A tryptophan on a helix is the most distinctive residue of the site we are considering, on a DUF504 domain-containing protein from a Candidatus Woesearchaeota archaeon. The binder is a nanobody of 124 residues. Every structure and binding effect here is predicted by computation, and none is measured in a laboratory.

Target sequence: MIPIKELLNKIKWDKNENPEDYTVGYYDRLKKEIIEIPYNKITHISENFMLIDANGEEKMIPLHAIKIARKKGEQLWKRPISKD

Starting nanobody: QVQLQESGGGLVQPGGSLRLSCAASGRIYKYSTDGWFRQAPGKGREFVASISVSYGITDYTDSVKGRFTISRDNAKNTMYLQMNNLKPEDTATYYCARRNVERSGSRYSRTIHWGQGTQVTVSS

Computed backbone of the complex, before any changes:
């Protein structure tokens, strides 16, 4: 399974990919749940984090908080389960 | 309409340095990203580095980390790639790119624009 950063950047730059097909789910510690967002809410991807547009405000999400990605609603990537 | 023009390529010895420039004109948006890609003969175009236009947030492919630095001069609408400690495997045509993203209400629009390329050759 490819690293999540590599997947996010492929969607960003590959002309054969349509970002509107994708959603990304991250764990929100305050809500204690996975929040799924359209890929198009991601505004920047860096080595260790992404920035997202949360209702007009920018939010920094660590890449390790990303738990799932979907293409056209179907799971494409899932973070391996860890007890650590 | 976005126009991009690379410059600064050339022939350099291993261990040398070059600075590439990408002069840009046309539309830019809050979430636009500028980047550098490269393509060696017989290979696909690969990502080298990117910088967010509004935030200056950078990313690099692993093989260039610590050697290459991307930057932007917002006043000149120009981005740069400083390449230090060049190696023969860095030999390629380098392309600059702009990824524009416009959001208007529920509408999302993405376009990617490319320059013509500039040759970098690292050879003794």
């Amino acid at each position: 399974m490819i690293p999540i950063k590599e997947l996010l950047n492929k969607i960003k730059w590959d002309k054969n990919e349509n970002p509107e097909d994708y959603t990304v789910g991250y764990y929100d510690r305050l809500k204690k749940e996975i929040i799924e967002i359209p890929y198009n809410k991601i505004t920047h991807i860096s080595e260790n984090f992404m920035l997202i547009d949360a209702n007009g405000e920018e939010k920094m999400i660590p890449l390790h908080a990303i738990k799932i990605a979907r293409k056209k609603g179907e799971q494409l990537w899932k973070r391996p389960i860890s007890k650590d | 309409q976005v126009q991009l023009q690379e410059s600064g390529g050339g022939l350099v010895q291993p261990g040398g340095s070059l600075r590439l420039s990408c002069a840009a004109s046309g539309r830019i948006y809050k979430y636009s990203t500028d980047g550098w890609f490269r393509q060696a003969p017989g290979k696909g175009r690969e990502f080298v580095a990117s910088i967010s236009v509004s935030y200056g947030i950078t990313d690099y492919t692993d093989s260039v980390k610590g050697r290459f630095t991307i930057s932007r001069d917002n006043a000149k609408n120009t981005m740069y790639l400083q390449m230090n400690n060049l190696k023969p495997e860095d030999t390629a045509t380098y392309y600059c790119a702009r990824r524009n993203v416009e959001r208007s209400g529920s509408r999302y629009s993405r376009t990617i624009h490319w320059g013509q390329g500039t040759q970098v050759t690292v050879s003794s």

Numbering runs sequentially along each chain and follows no antibody scheme. That tryptophan, the target's Trp13, lies against the nanobody's Thr33, Phe37, Ala97, Arg99 and Ile112, while the CDR2 loop meets the target's strands around His44 and Leu51. Each design changes the baseline, meaning the best nanobody so far.

## Position 35

Gly35, in CDR1, only grazes the target's Trp13. What happens with tyrosine in place of Gly35?

Result: Predicted affinity decreases, and the baseline stays. No reliable binding arrangement emerges, so we can only suspect that a large ring lacks room beside the tryptophan.

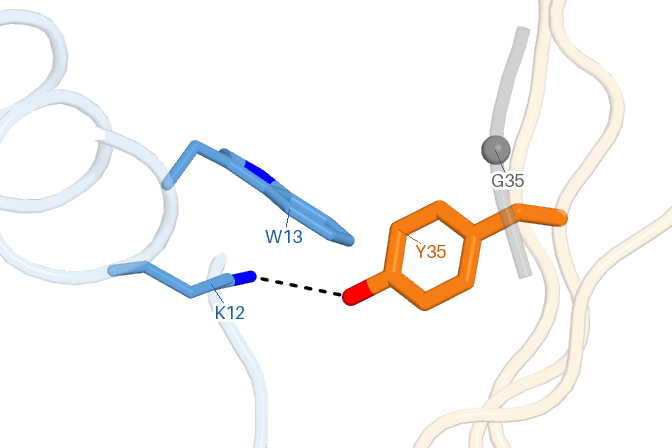
Tyrosine (orange) in place of Gly35 (gray), with the target's Lys12 and Trp13 in blue. Only one of the repeated predictions is pictured each time, with dashes for its possible hydrogen bonds; only those that persist from model to model count as bonds in the text.

## Position 110

Arg110, in CDR3, hydrogen-bonds to the target's backbone at Ile11, Lys12 and Glu17 and rests against its Pro19. How does serine in place of Arg110 fare?

Result: The design underperforms in silico and is set aside. Ser110 merely brushes the target's Pro19 and Asn40. CDR1 picks up hydrogen bonds, but the binder's Tyr55 and Arg99 lose theirs. Serine is probably too short to reach the backbone oxygens that arginine engages.

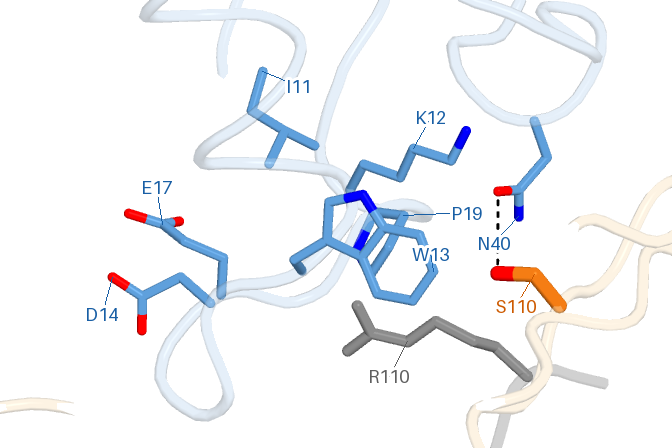
Serine in place of Arg110, with target residues including Ile11, Lys12, Glu17, Pro19 and Asn40.

## Charge at position 110

Consider the same arginine and its bonds to the target's backbone. What follows from aspartate in place of Arg110?

Result: The predicted loss is large, so arginine stays. The complex cannot be modelled with confidence. A carboxylate cannot donate hydrogen bonds to backbone oxygens, and the target's nearby Asp14 and Glu17 may repel it.

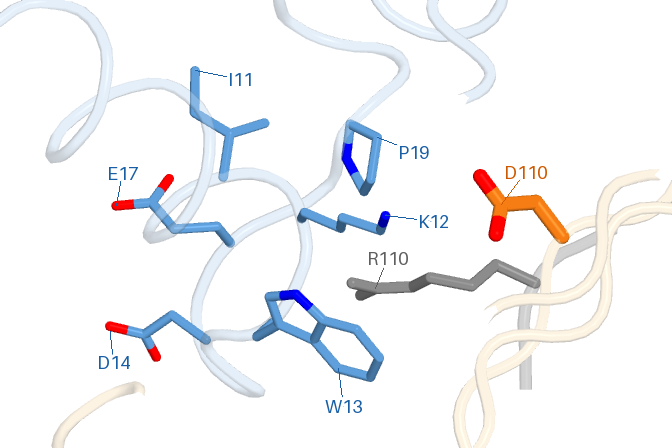
Aspartate in place of Arg110, with target residues including Lys12, Asp14, Glu17 and Pro19.

## Position 52

Ser52, in CDR2, sits against the target's His44. What do we expect from phenylalanine in place of Ser52?

Result: There is a predicted loss, and serine stays. The ring touches the target's Leu51 as well as His44, so the contacts alone do not explain the outcome. Crowding is one possibility.

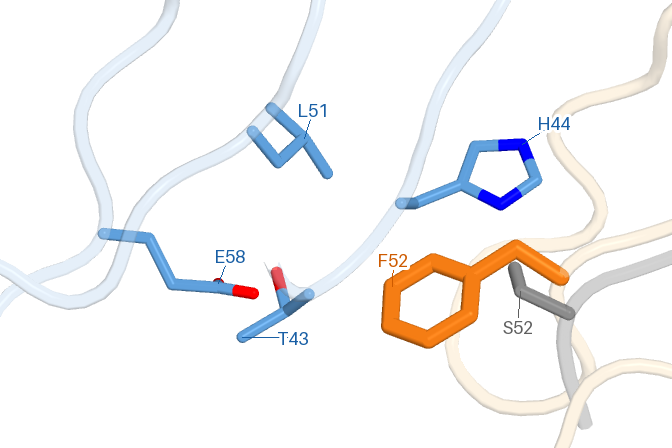
Phenylalanine in place of Ser52, with the target's Thr43, His44, Leu51 and Glu58.

## Positions 35 and 99

Arg99, in CDR3, lies along the target's Lys12 and Trp13 and hydrogen-bonds to that lysine's backbone. The binder's Gly35 skims the same tryptophan. What about valine in place of Gly35 with phenylalanine in place of Arg99?

Result: Predicted affinity decreases sharply, and neither change is kept. The nanobody finds no dependable placement. Added bulk or a missing hydrogen-bond donor could be responsible, but this pair cannot tell us which.

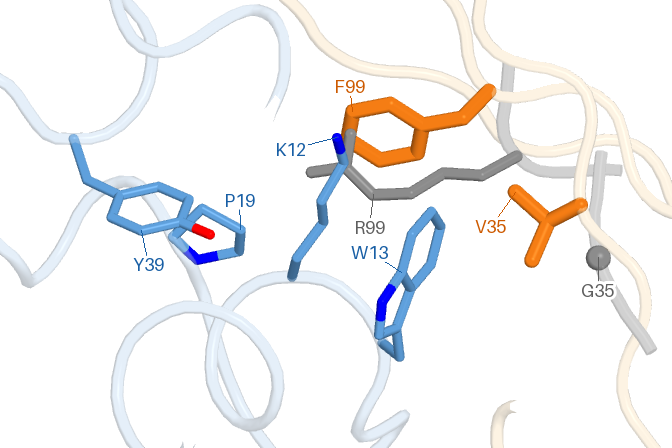
Phenylalanine in place of Arg99 and valine in place of Gly35, with the target's Lys12, Trp13, Pro19 and Tyr39.

## Positions 99 and 108

While Arg99 meets the target's Lys12 and Trp13, Tyr108, also in CDR3, touches and hydrogen-bonds to the target's Asn40. How does proline in place of Arg99 fare alongside phenylalanine in place of Tyr108?

Result: The pair underperforms in silico by a wide margin and is dropped. There is no trustworthy structure to inspect. Both changes remove hydrogen-bonding groups, and proline may also distort the loop.

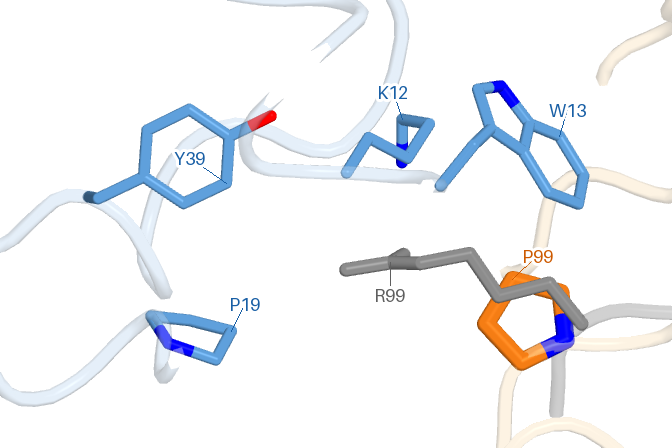
Proline in place of Arg99, with the target's Lys12, Trp13, Pro19 and Tyr39.

## Positions 59 and 103

Asp59, in CDR2, forms a salt bridge with the target's Lys5 and a hydrogen bond with its Asn9. Arg103, in CDR3, pairs with the target's Asp53 and bonds to its Asn40 backbone. What comes of lysine in place of Asp59 and lysine in place of Arg103?

Result: Predicted affinity is about unchanged, and the baseline stays. Lys59 rests on the target's Asn9, while Lys103 has no lasting contact. The binder's Asp62 takes over the salt bridge to Lys5, which may offset what is lost.

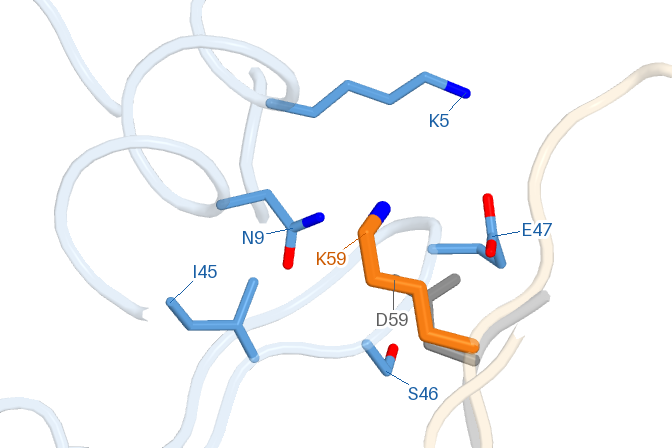
Lysine in place of Asp59, with target residues including Lys5, Asn9, Ser46 and Glu47.

## Positions 28 and 32

Neither Ile28 nor Ser32, both in CDR1, touches the target consistently. What happens with threonine in place of Ile28 and aspartate in place of Ser32?

Result: The design roughly matches the baseline in silico and is not adopted. The new side chains also stay clear of the target, which is probably why so little moves.

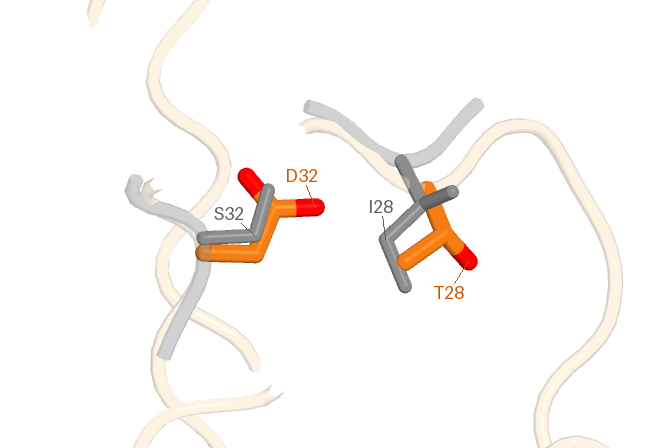
Threonine in place of Ile28 and aspartate in place of Ser32, with no target residue near enough to draw.

## Positions 99 and 103

Recall that Arg99 contacts the target's Lys12 and Trp13, and Arg103 the target's Asn40 and Asp53. What should we expect from histidine in place of Arg99 with valine in place of Arg103?

Result: Predicted affinity increases, and both changes enter the baseline. His99 preserves the packing and the backbone hydrogen bond, Val103 makes no regular contact, and the binder's Tyr108 now reaches the target's Lys41. A compact ring that can still hydrogen-bond may suit the space by Trp13, with less positive charge facing Lys12, though this design cannot divide the credit.

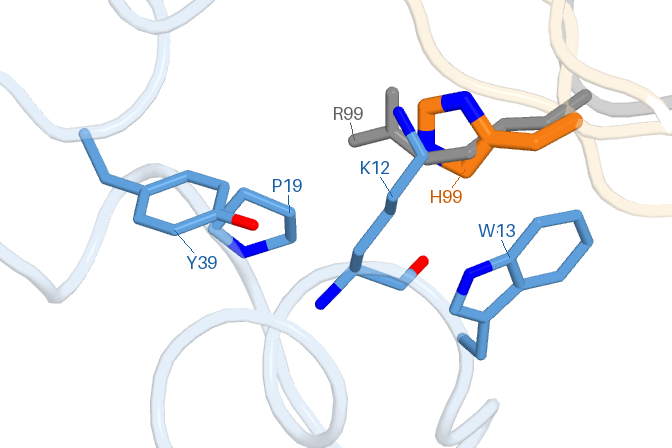
Histidine in place of Arg99, with the target's Lys12, Trp13, Pro19 and Tyr39.

## Position 55

In this baseline, Tyr55 of CDR2 leans on the target's His44 and Glu58 and hydrogen-bonds to the glutamate. How does arginine in place of Tyr55 compare?

Result: It brings a predicted gain and is carried forward. Arg55 lies against the target's Leu51 and forms a salt bridge with Glu58. Its hydrocarbon stem and charged tip plausibly match a leucine next to an acid.

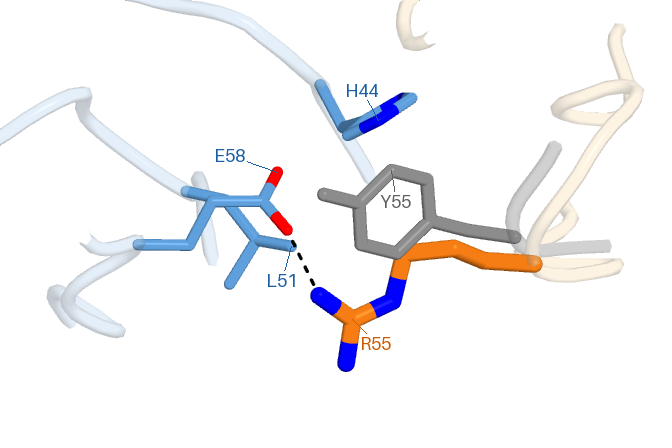
Arginine in place of Tyr55, with the target's His44, Leu51 and Glu58.

## Position 103

Val103 has no stable partner on the target. What if the original residue returns, with arginine in place of Val103?

Result: Predicted affinity holds about level, so valine stays. Arg103 regains its bond to the target's Asn40 backbone but not the salt bridge, and other contacts shift both ways. This suggests that His99 supplies most of the earlier paired gain.

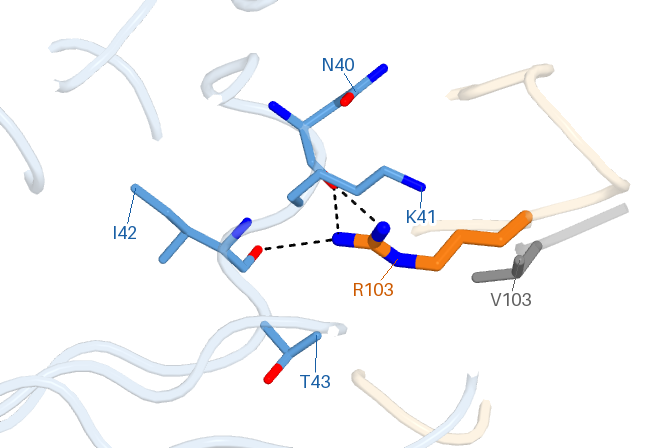
Arginine in place of Val103, with the target's Asn40, Lys41, Ile42 and Thr43.

## Position 31

Tyr31, in CDR1, covers the target's Thr43 and Glu58, with Asp53 nearby. What does lysine in place of Tyr31 do?

Result: The design underperforms in silico, and tyrosine stays. Lys31 hardly reaches Thr43 and pairs with neither acid. The binder's Arg55 and Tyr108 lose contacts, although Arg110 gains backbone bonds. A broad ring seems more useful here than an unpaired charge.

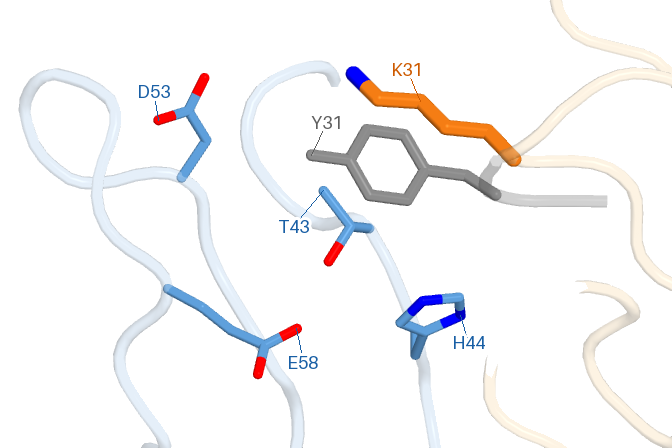
Lysine in place of Tyr31, with the target's Thr43, His44, Asp53 and Glu58.

## Position 59

Asp59 now pairs with the target's Lys5, touches its Ser46, and hydrogen-bonds to its Asn9 and the backbone of its Glu47. Which way does tyrosine in place of Asp59 take us?

Result: Predicted affinity increases, and Tyr59 joins the baseline. The ring spreads across those same target residues, while the binder's Phe47 gains contact with Asn9. As with lysine at this position, the binder's Asp62 picks up Lys5. Broader packing and a replacement salt bridge probably outweigh the hydrogen bonds lost here and elsewhere, including that of His99.

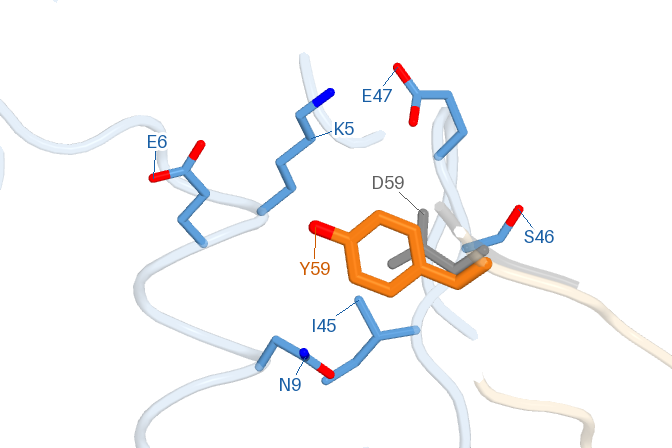
Tyrosine in place of Asp59, with target residues including Lys5, Asn9, Ser46 and Glu47.

## Position 108

Tyr108 now lies across the target's Asn40, Lys41 and Asp53, hydrogen-bonding to the aspartate. What follows from glutamate in place of Tyr108?

Result: A predicted loss leaves the baseline as it is. Glu108 only brushes Asn40, and the binder's Arg110 loses contact with the target's Tyr39 and Ile42. Losing the ring's surface probably matters, and Asp53 may repel the new acid.

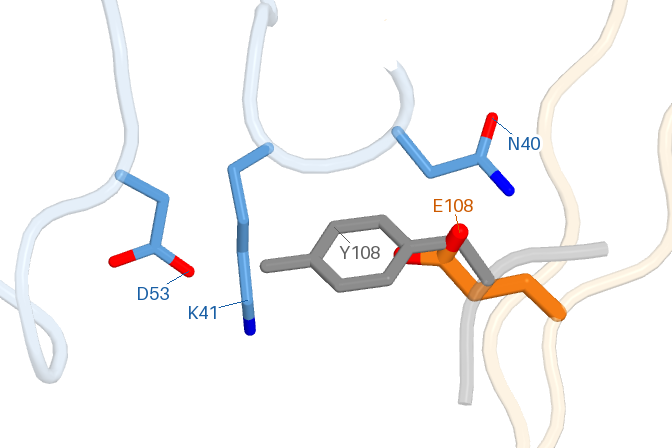
Glutamate in place of Tyr108, with the target's Asn40, Lys41 and Asp53.

## Positions 52 and 108

Ser52 still meets the target's His44, and Tyr108 the target's Asn40, Lys41 and Asp53. What about asparagine in place of Ser52 with serine in place of Tyr108?

Result: Predicted affinity decreases steeply, and both changes are dropped. Asn52 stays against His44. Ser108 touches Asn40 and bonds to its backbone but falls short of Lys41 and Asp53. The missing ring is a plausible cause, though extra bulk at position 52 may contribute.

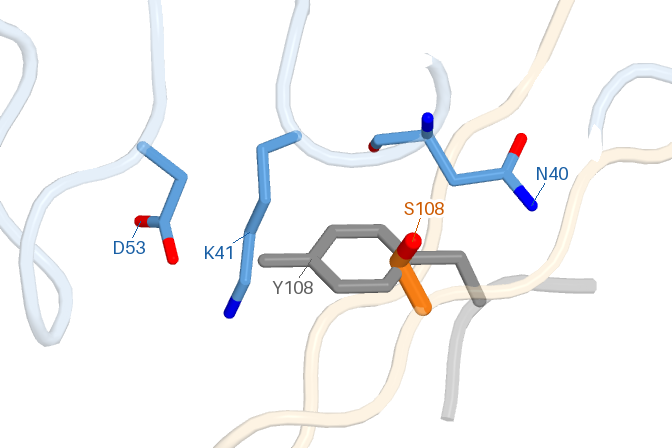
Serine in place of Tyr108, with the target's Asn40, Lys41 and Asp53.

## Glutamine at position 52

Take Ser52 alone, still resting on the target's His44. How does glutamine in place of Ser52 fare?

Result: It underperforms in silico, so serine remains. Gln52 keeps the His44 contact, but the binder's Ile57 comes away from the target's Leu51. As with phenylalanine, a larger side chain may crowd its neighbours.

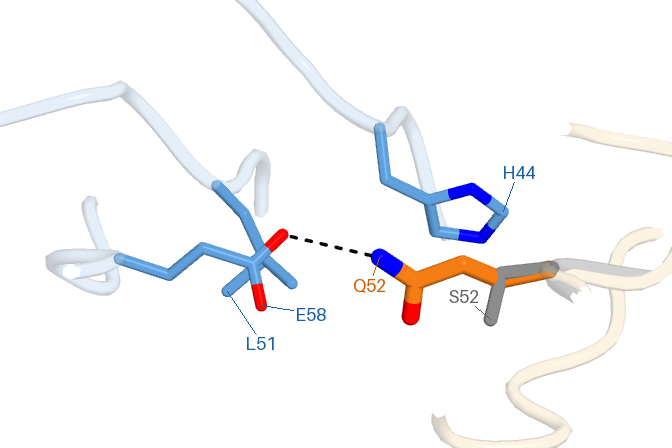
Glutamine in place of Ser52, with the target's His44, Leu51 and Glu58.

## What does this target want?

The best design has arginine in place of Tyr55, tyrosine in place of Asp59, histidine in place of Arg99 and valine in place of Arg103. It shows a large predicted gain over the start, and its interface is modelled with confidence.

Final nanobody: QVQLQESGGGLVQPGGSLRLSCAASGRIYKYSTDGWFRQAPGKGREFVASISVSRGITYYTDSVKGRFTISRDNAKNTMYLQMNNLKPEDTATYYCARHNVEVSGSRYSRTIHWGQGTQVTVSS

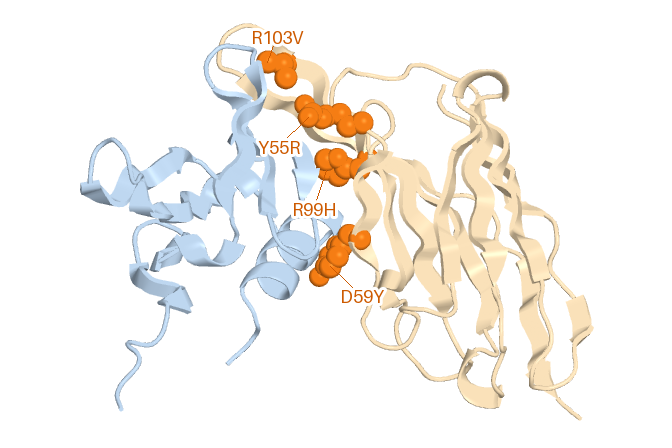
The whole final complex, with the target pale blue, the binder pale orange and the side chains that differ from the start as orange spheres.

The predictions favor surrounding the target's Trp13 with the binder's Thr33, Phe37, Phe47, Ala97, His99 and Ile112, while keeping glycine at 35. They favor tyrosines at binder positions 31, 59 and 108, where broad rings cover polar target surface. Arginine suits position 110, where it reaches the target's backbone, and position 55, where it meets the target's Leu51 and Glu58. The framework's Asp62 and Lys65 add salt bridges to the target's Lys5 and Glu47, respectively.

Binder positions 28, 32 and 103 appear tolerant of the changes tried. The predictions disfavor added bulk at 35 or 52, a short or acidic side chain at 110, and giving up the rings at 31 or 108. Phenylalanine and proline at 99 are also suspect, although each appears only alongside another change.